The target was ribosome-binding factor A from Gammaproteobacteria.

Target sequence: MPPKEFSRARRVADQLRRELAEMLLREVNDPRFAGVTLSEVEVSRDLSHAKVFVTLPADADVTATIKALNNASGYLRRGLAQRLHLRYLPQLRFKHDTALERAHRLSELIDRAVAEDERRGRGPGGRGDGREG

Starting nanobody, numbered sequentially rather than by an antibody scheme: QVQLVETGGGLVQAGGSLRLSCAASGNIAGANILGWYRQAPGKQRELVAAISSTGFPIYADSVQGRFTISRDNAKNAVYLQMNSLTPEDTAVYFCNAIYFYSTFDGDHEVYWGQGTQVTVSS

Modelled complex:
């Protein structure tokens, strides 16, 4: 029986968020990353890829900062590997997180999930509203 | 398995307020997205409000500024505070929970409540 990937991807995402945030704050001395704050990390089910959402200071050059983070992703990934002792370490992709983009992303996740659920006959008024075990 | 039960619906006069509650039988703290939908007679179901696991809310334009969604993971509940109600808010309101195996891939489970009627009289 494979590991519980549901729980594993969530745990890895939480670990990455905490450890990468600490690493950026305390260990990486690149002034381009000053004030970068991690908001969310999403990890693929097979643990091969991670999207890292960041917020930036109001006066930051967003394009340049995101590009610098992504150019440094291999370096950051290797540092994380040492901190986490993980057998599988996702490749990192950094994305700017604004309130507008966060709302758009949340809406898209909802729309896709609900549309799929409706196609399977599980929307409001459906029988077996909860999932069978 | 998660069962959701809405309460707090009823009849209210225009300009009034109601607070809907949704109690879960399962662990709601694990839900990535909690939401409220409504469906008026003859209309399609529409999203009213949703809130992420980090507390980030979104609202339909028609309710922005009047409704507030909140979640209380300790009480295993999600709420919808509805103020300045109008007859156009009359609908059956449904609680909804979405659990993702991975938001990266979008793999998910969706759960719905049975609904609670809200009627706003003019």

All structures and effects on binding described here were computed, and they would need to be confirmed by experiment.

## Round 1: F104I/E109V

For the F104I/E109V variant, the predicted verdict was an improved binder. In CDR3, F104 had lain against target E42, V43, S44, H49, A50 and K51, a mostly β-strand surface. The smaller isoleucine gave up H49 and A50 but kept the rest, suggesting that an aromatic ring was unnecessary there. V109 exchanged a salt bridge with target R131 for a glancing contact with M1. The contacts did not explain the gain, but this variant became the working design.

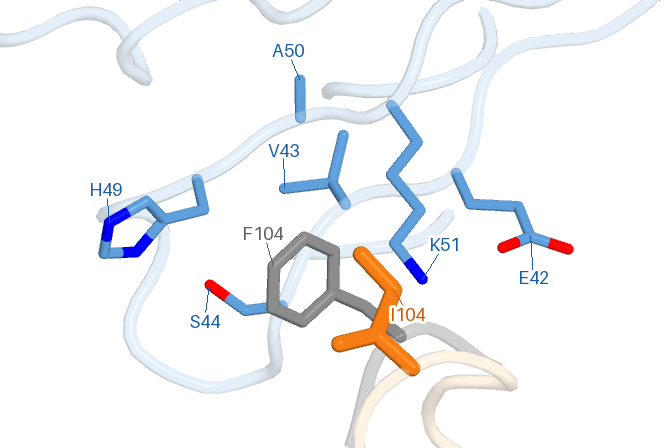
F104I beside target E42, V43, S44, H49, A50 and K51, with the old side chain gray, the new one orange and target residues blue. Each close-up shows one of several predicted models, with close polar atoms joined by dashes; the discussion ignores those that don't recur across predictions.

## Round 2: G30N/T103R

The binder was given G30N/T103R, and the computed outcome was a decline. In CDR1, N30 preserved a backbone hydrogen bond to target R10. In CDR3, R103 traded threonine's hydrogen bond to target E42 for salt bridges with E40 and E42, while binder Y101 lost contact with target R45. The new charge pairs may not have repaid the cost of accommodating a long, flexible side chain. Neither replacement was kept.

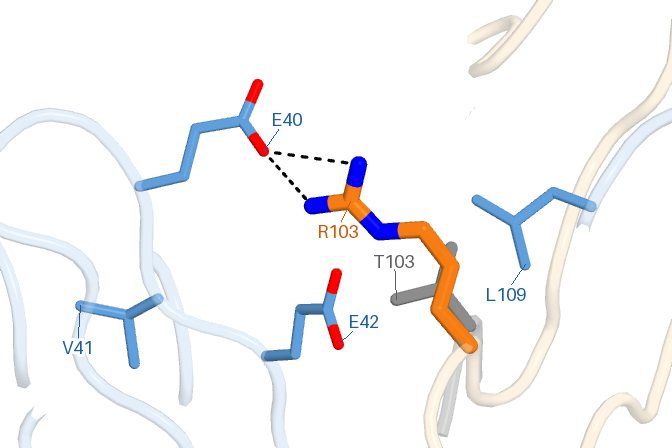
T103R beside target E40, V41, E42 and L109.

## Round 3: N32D/F100Y/H108P

N32D/F100Y/H108P was likely an improvement, according to the prediction. In CDR1, D32 turned a marginal contact with target R10 into a salt bridge. In CDR3, Y100 stayed against target L109, hydrogen-bonded to its backbone and also reached A113. P108 lost histidine's hydrogen bond to the target A113 backbone but still rested on A113 and E116.

Elsewhere, binder S52 and T54 gained hydrogen bonds to target E40, and binder S53 to target R10, while binder G30, D107 and W112 lost their links to target R10, R45 and V114, respectively. Better polar pairing plausibly outweighed these losses, although no single replacement could be credited. All three were carried forward.

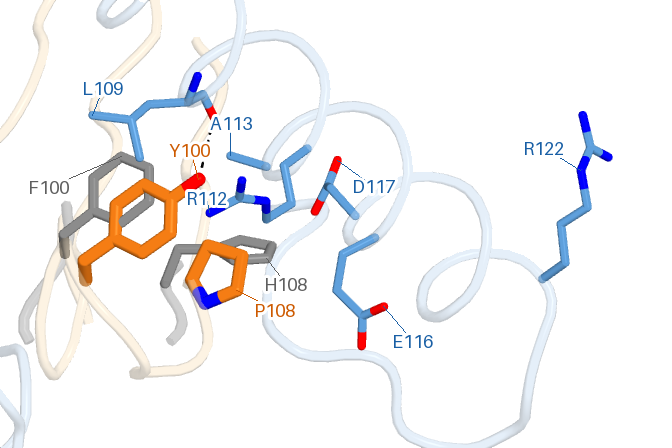
H108P and F100Y near target L109, R112, A113 and E116.

## Round 4: N96L/T103N

When N96L/T103N was applied, predicted binding fell sharply. Binder position 96, in CDR3, only grazed target V114 with either side chain. N103 hydrogen-bonded to the target V43 backbone but lost threonine's contacts with E42 and L109. The binder shifted, and its newly acquired CDR2 hydrogen bonds disappeared. Threonine, offering both a hydroxyl and a methyl group, may have better suited this partly polar, partly hydrophobic site. The working design was unchanged.

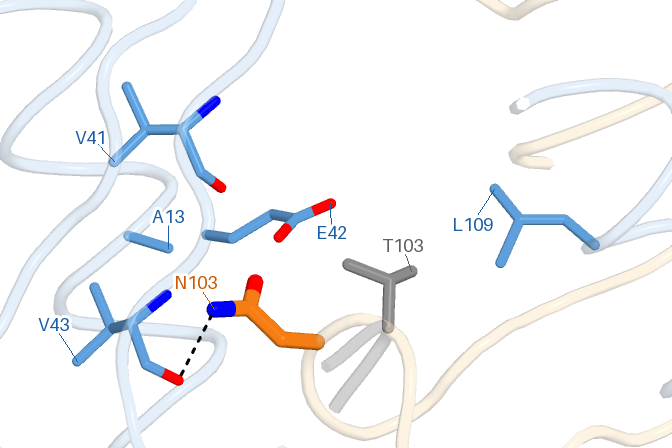
T103N beside target A13, V41, E42, V43 and L109.

## Round 5: S52D/Y100F

The computed verdict on S52D/Y100F was a greatly impaired binder. In CDR2, S52 had hydrogen-bonded to target E40, whereas D52 paired with target R102, perhaps steered away from E40 by their like charges. Restoring F100 removed the hydroxyl and the bond to the target L109 backbone, although the ring still touched L109 and A113. The binder moved, and its S53 and T54 lost their hydrogen bonds. The pair was discarded.

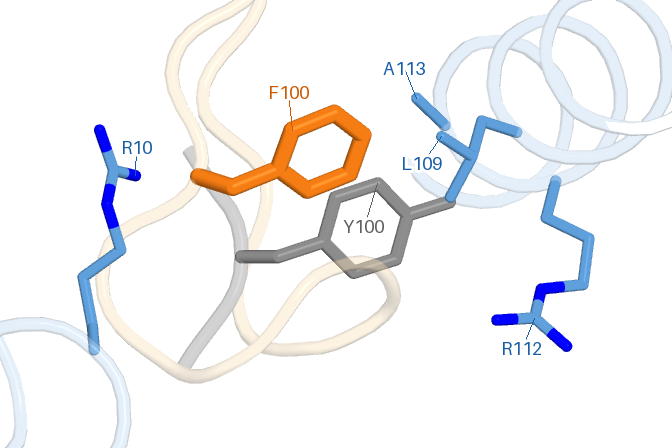
Y100F beside target R10, L109, R112 and A113.

## Round 6: I33L/Y101Q

I33L/Y101Q was introduced, and the outcome for modelled binding was an improvement. In CDR1, L33 covered the same hydrophobic helix face as isoleucine, formed by target L106, L109 and I110. In CDR3, Q101 retained target F6 but gave up tyrosine's contacts with E5 and R45, while binder F56 newly reached target L106. A subtly better fit against the helix was possible, though the contacts offered no firm explanation. Both replacements entered the working design.

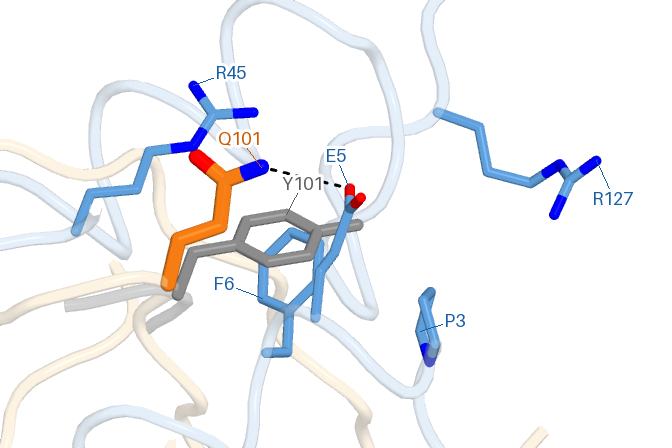
Y101Q near target P3, E5, F6 and R45.

## Round 7: D105E/Y111N

D105E/Y111N was predicted to be a major setback. In CDR3, D105 had touched target S44 and hydrogen-bonded to the R45 backbone, but E105 found no stable partner. Since the charge was conserved, side-chain reach may have mattered here. Binder position 111 remained only loosely associated with the target's N-terminus. The binder shifted, pulling its L33 off target L106 and L109, and the variant was set aside.

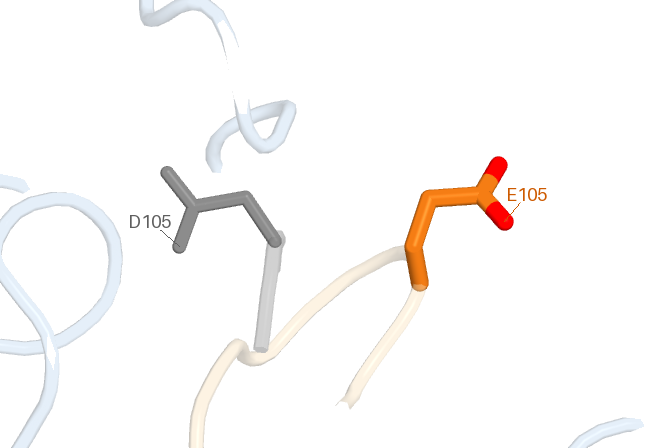
D105E with the old binder laid onto the new pose, where no target residue was close enough to draw.

## Round 8: I58Y/Y99V

With I58Y/Y99V applied, computed binding dropped steeply. In CDR2, I58 had rested on the small target residue A103, whereas the bulkier tyrosine lay against L106 and I110. In CDR3, V99 kept target F6 but no longer reached P2. The binder settled differently, and its T54 lost contact with target R17 and its bond to E40. Either added bulk at one site or reduced reach at the other could have been responsible, and neither replacement was retained.

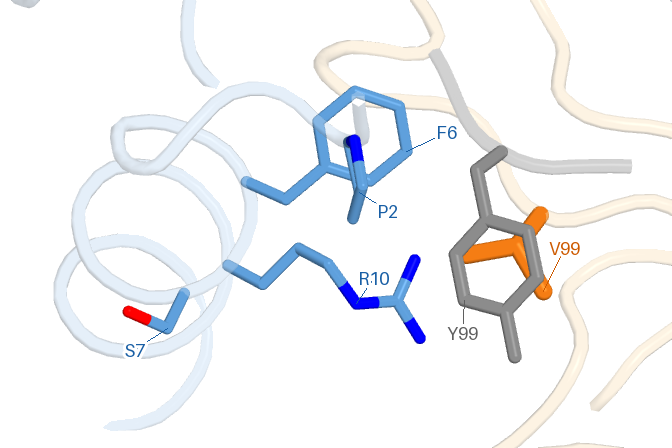
Y99V beside target P2, F6, S7 and R10.

## Round 9: Y99S/I104V

For Y99S/I104V, the predicted verdict was a much poorer binder. The variant could not be placed reliably on the target, so its contacts were unknown. In the working design, Y99 covered target P2 and F6, and I104 covered target E42, V43, S44 and K51. Shrinking both CDR3 side chains may have removed too much nonpolar surface. The working design stood.

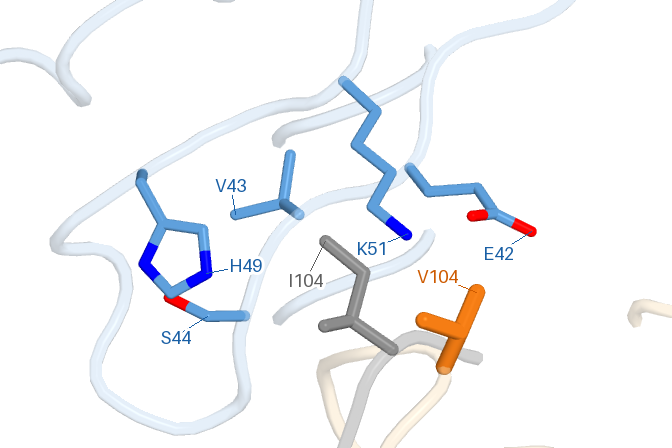
I104V laid onto the earlier design's pose, beside target E42, V43, S44, H49 and K51.

## Round 10: F56M/Q101R

The binder received F56M/Q101R, and the computed result was a large decline, with no dependable model of the complex. The ring of F56, in CDR2, had spanned target A99, R102, A103 and L106, a helical surface that flexible methionine might cover less well. R101 brought positive charge to a CDR3 position that had touched the hydrophobic target F6. These possible costs could not be separated, and both replacements were dropped.

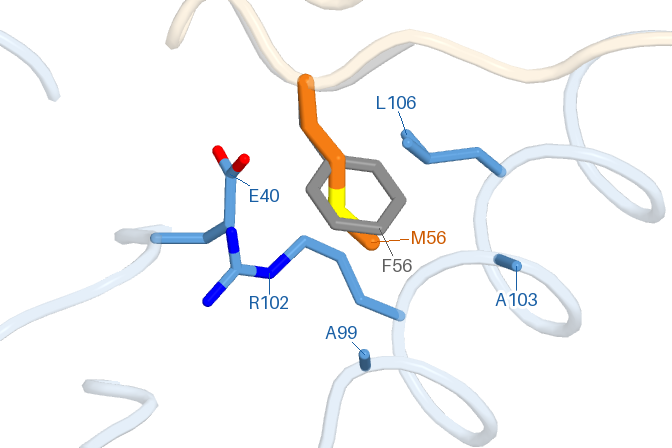
F56M laid onto the earlier design's pose, near target A99, R102, A103 and L106.

## Round 11: S53Q/S102Y

S53Q/S102Y was likely a severe setback for predicted binding. In CDR2, Q53 lost serine's hydrogen bond to target R10 and merely brushed R10 and D14. In CDR3, Y102 touched target S7 and R45 but lacked serine's bond to the V43 backbone. The binder moved and formed other hydrogen bonds, while its L33 and Y100 lost some helix packing. Both sites seemed to suit short hydroxyl-bearing side chains, and the serines stayed.

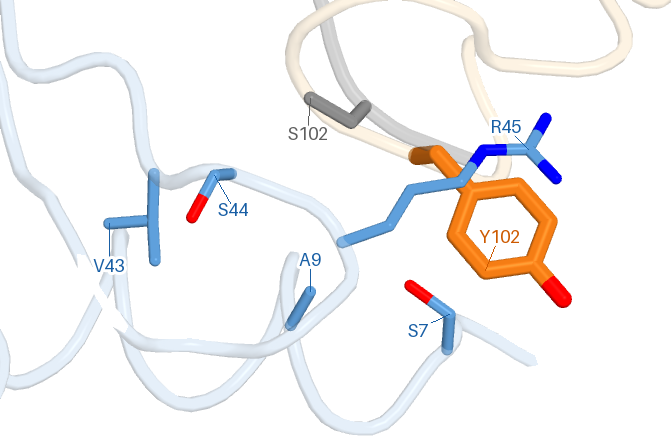
S102Y beside target S7, A9, V43, S44 and R45.

## Round 12: T103L/P108V

When T103L/P108V was applied to CDR3, expected binding went down substantially. L103 still touched target E42 and L109 but had no hydroxyl with which to bond to E42. V108 left proline's seat on target A113 and E116 and only skimmed L109 and R112. The binder shifted, again breaking the bond between its T54 and target E40. Losing a polar anchor together with proline's backbone constraint may have unsettled the loop. The variant was not kept.

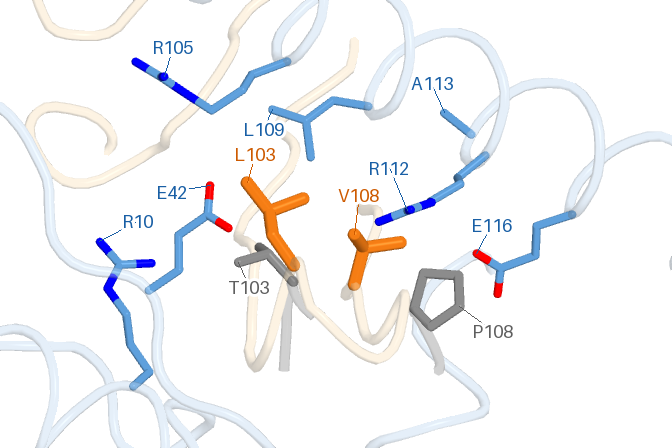
T103L and P108V near target E42, L109, R112, A113 and E116.

## Round 13: Q101Y/P108V

The modelled verdict on Q101Y/P108V was a strongly impaired binder. The restored Y101 lay against target K4, E5 and S7 instead of F6. V108 this time kept target A113 and E116, yet the binder again moved and its T54 lost the bond to target E40. Because earlier working designs had tolerated Y101, the loss of proline was a plausible cause, although it was not tested alone. Q101 and P108 were retained.

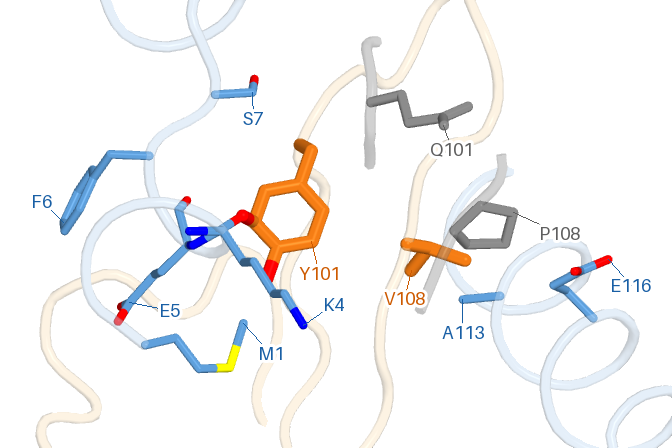
Q101Y and P108V near target K4, E5, F6, S7, A113 and E116.

## Round 14: Q101W/D105Y

Q101W/D105Y was introduced, and the predicted outcome was a steep decline. No trustworthy arrangement of the complex emerged. Large aromatic groups had replaced both Q101, which touched target F6, and D105, which hydrogen-bonded to the target R45 backbone. Crowding in CDR3 or loss of the aspartate's bond could have accounted for the result. The working design remained as it was.

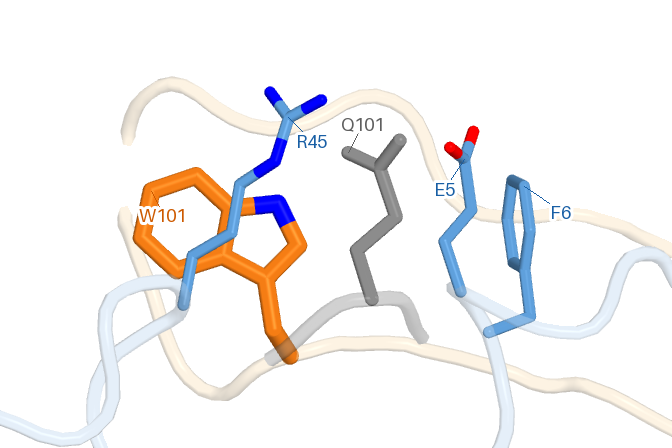
Q101W laid onto the earlier design's pose, beside target E5, F6 and R45.

## Round 15: T54F/I104A

T54F/I104A was computed to be a serious setback, and the binder's position was left uncertain. In CDR2, T54 had sat against target R17 and E40, making a hydrogen bond to E40 that a phenylalanine side chain could not supply. A104 removed most of the CDR3 side chain that had covered target E42, V43, S44 and K51. Either loss might have been costly, and neither replacement was adopted.

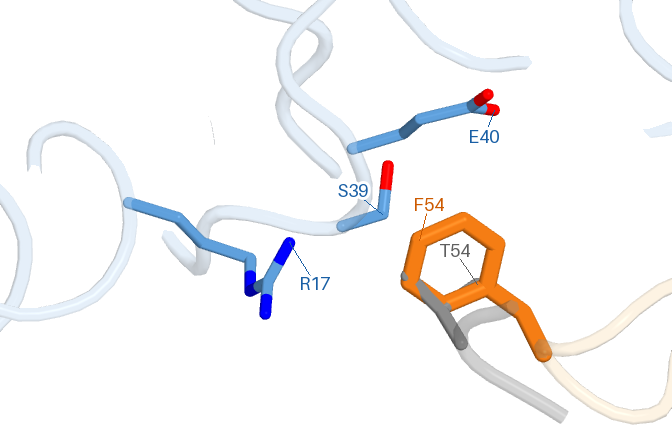
T54F beside target R17, S39 and E40.

## Round 16: N27L/D32T/S102I

Once N27L/D32T/S102I was applied, predicted binding fell markedly, and no reliable contacts could be assigned. In CDR1, N27 had lacked a steady partner, but T32 removed the charge that had paired with target R10. In CDR3, I102 put a branched hydrocarbon where serine had hydrogen-bonded to the target V43 backbone. These two polar losses offered the likeliest explanation, and the variant was rejected.

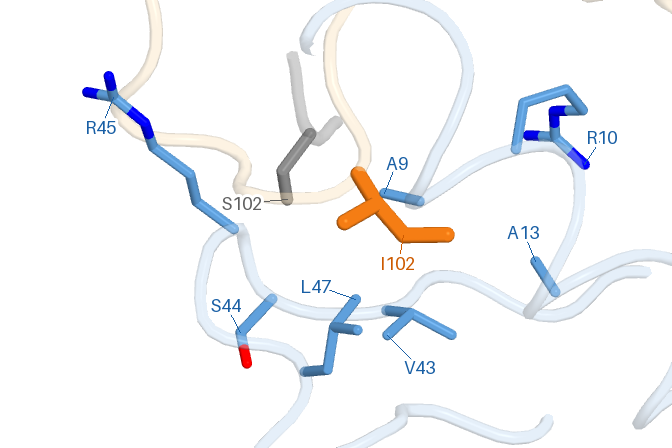
S102I laid onto the earlier design's pose, near target A9, R10, V43, S44 and R45.

## Round 17: S102M/D105L

For S102M/D105L, the computed verdict was a far weaker binder, which could not be positioned with confidence. Binder S102 and D105 had hydrogen-bonded to the target backbone at V43 and R45, respectively. Methionine and leucine side chains could not reproduce those bonds, which probably deprived CDR3 of its hold on that segment. Neither was carried forward.

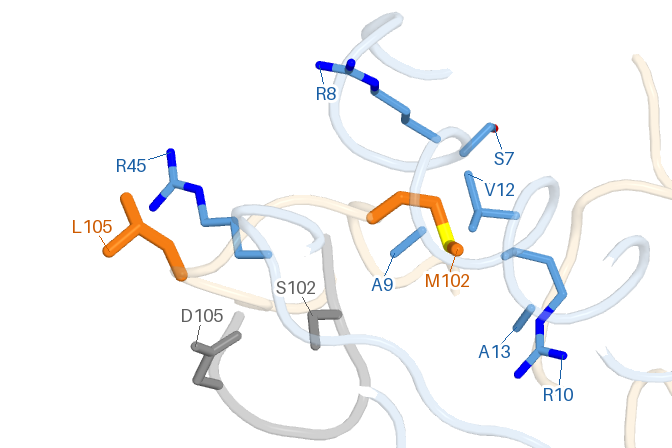
S102M and D105L laid onto the earlier design's pose, near target S7, A9, R10, A13 and R45.

## Round 18: T54R/Y111I

The binder was given T54R/Y111I, and the outcome for predicted binding was a large decline. In CDR2, R54 replaced threonine's hydrogen bond with salt bridges to target D14 and E40, but it also approached the positively charged target R17. In CDR3, I111 lost tyrosine's faint contacts with target P2 and P3. Repulsion or bulk may have outweighed the new salt bridges, although the arginine's effect was not isolated. The working design was kept.

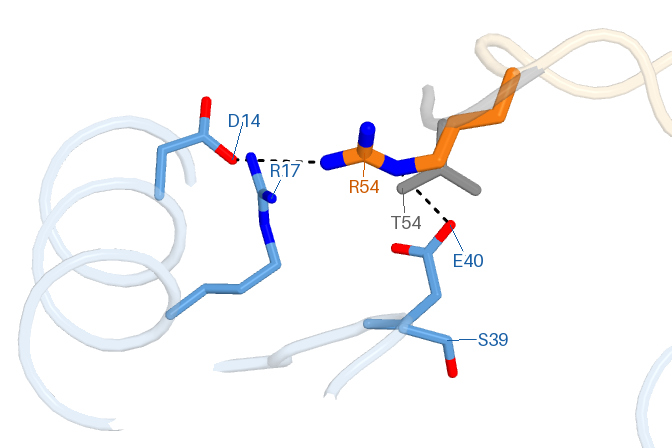
T54R beside target D14, R17, S39 and E40.

## The final design and the target's preferences

The best design was the one reached in round 6, carrying N32D/I33L/F100Y/Y101Q/F104I/H108P/E109V. It was predicted to bind far better than the starting nanobody, and its interface was modelled with confidence.

Final sequence: QVQLVETGGGLVQAGGSLRLSCAASGNIAGADLLGWYRQAPGKQRELVAAISSTGFPIYADSVQGRFTISRDNAKNAVYLQMNSLTPEDTAVYFCNAIYYQSTIDGDPVVYWGQGTQVTVSS

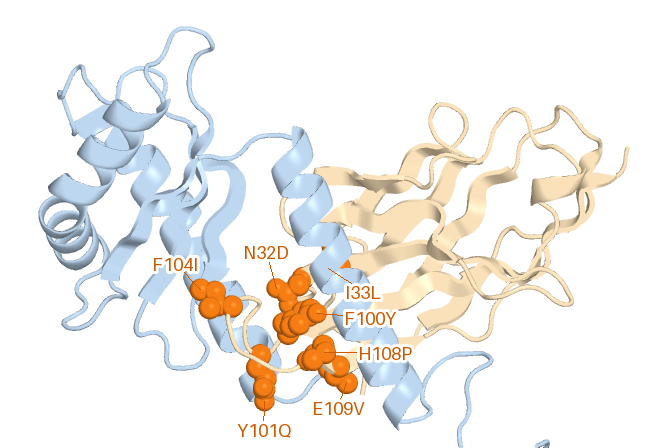
The whole final complex, with the target pale blue, the binder pale orange and side chains that differ from the start shown as orange spheres.

Because replacements were always made in groups, preferences at single positions remained inferences. Along the target helix running from A99 to D117, the predictions favored hydrophobic and aromatic coverage, supplied by binder L33, Y37, F56, I58, I98, Y100, P108, V110 and W112. Among these, Y100 added hydrogen bonds to the target backbone, W112 bonded to target D117, and P108 may have held CDR3 in shape. Binder Y99, Q101 and V109 gathered around target F6, while the binder's framework R45 paired with target E118.

Around the target's strands and R10, the predictions favored short polar side chains. Binder D32 and S53 engaged target R10, binder T54 and T103 bonded to target E40 and E42, and binder S102 and D105 held the target backbone at V43 and R45, with binder I104 providing a medium-sized hydrophobic contact alongside. The predictions disfavored variants that enlarged these polar residues or made them hydrophobic, even when an arginine gained salt bridges, as well as variants that shrank binder Y99 or I104 or gave up F56, Y100 or P108.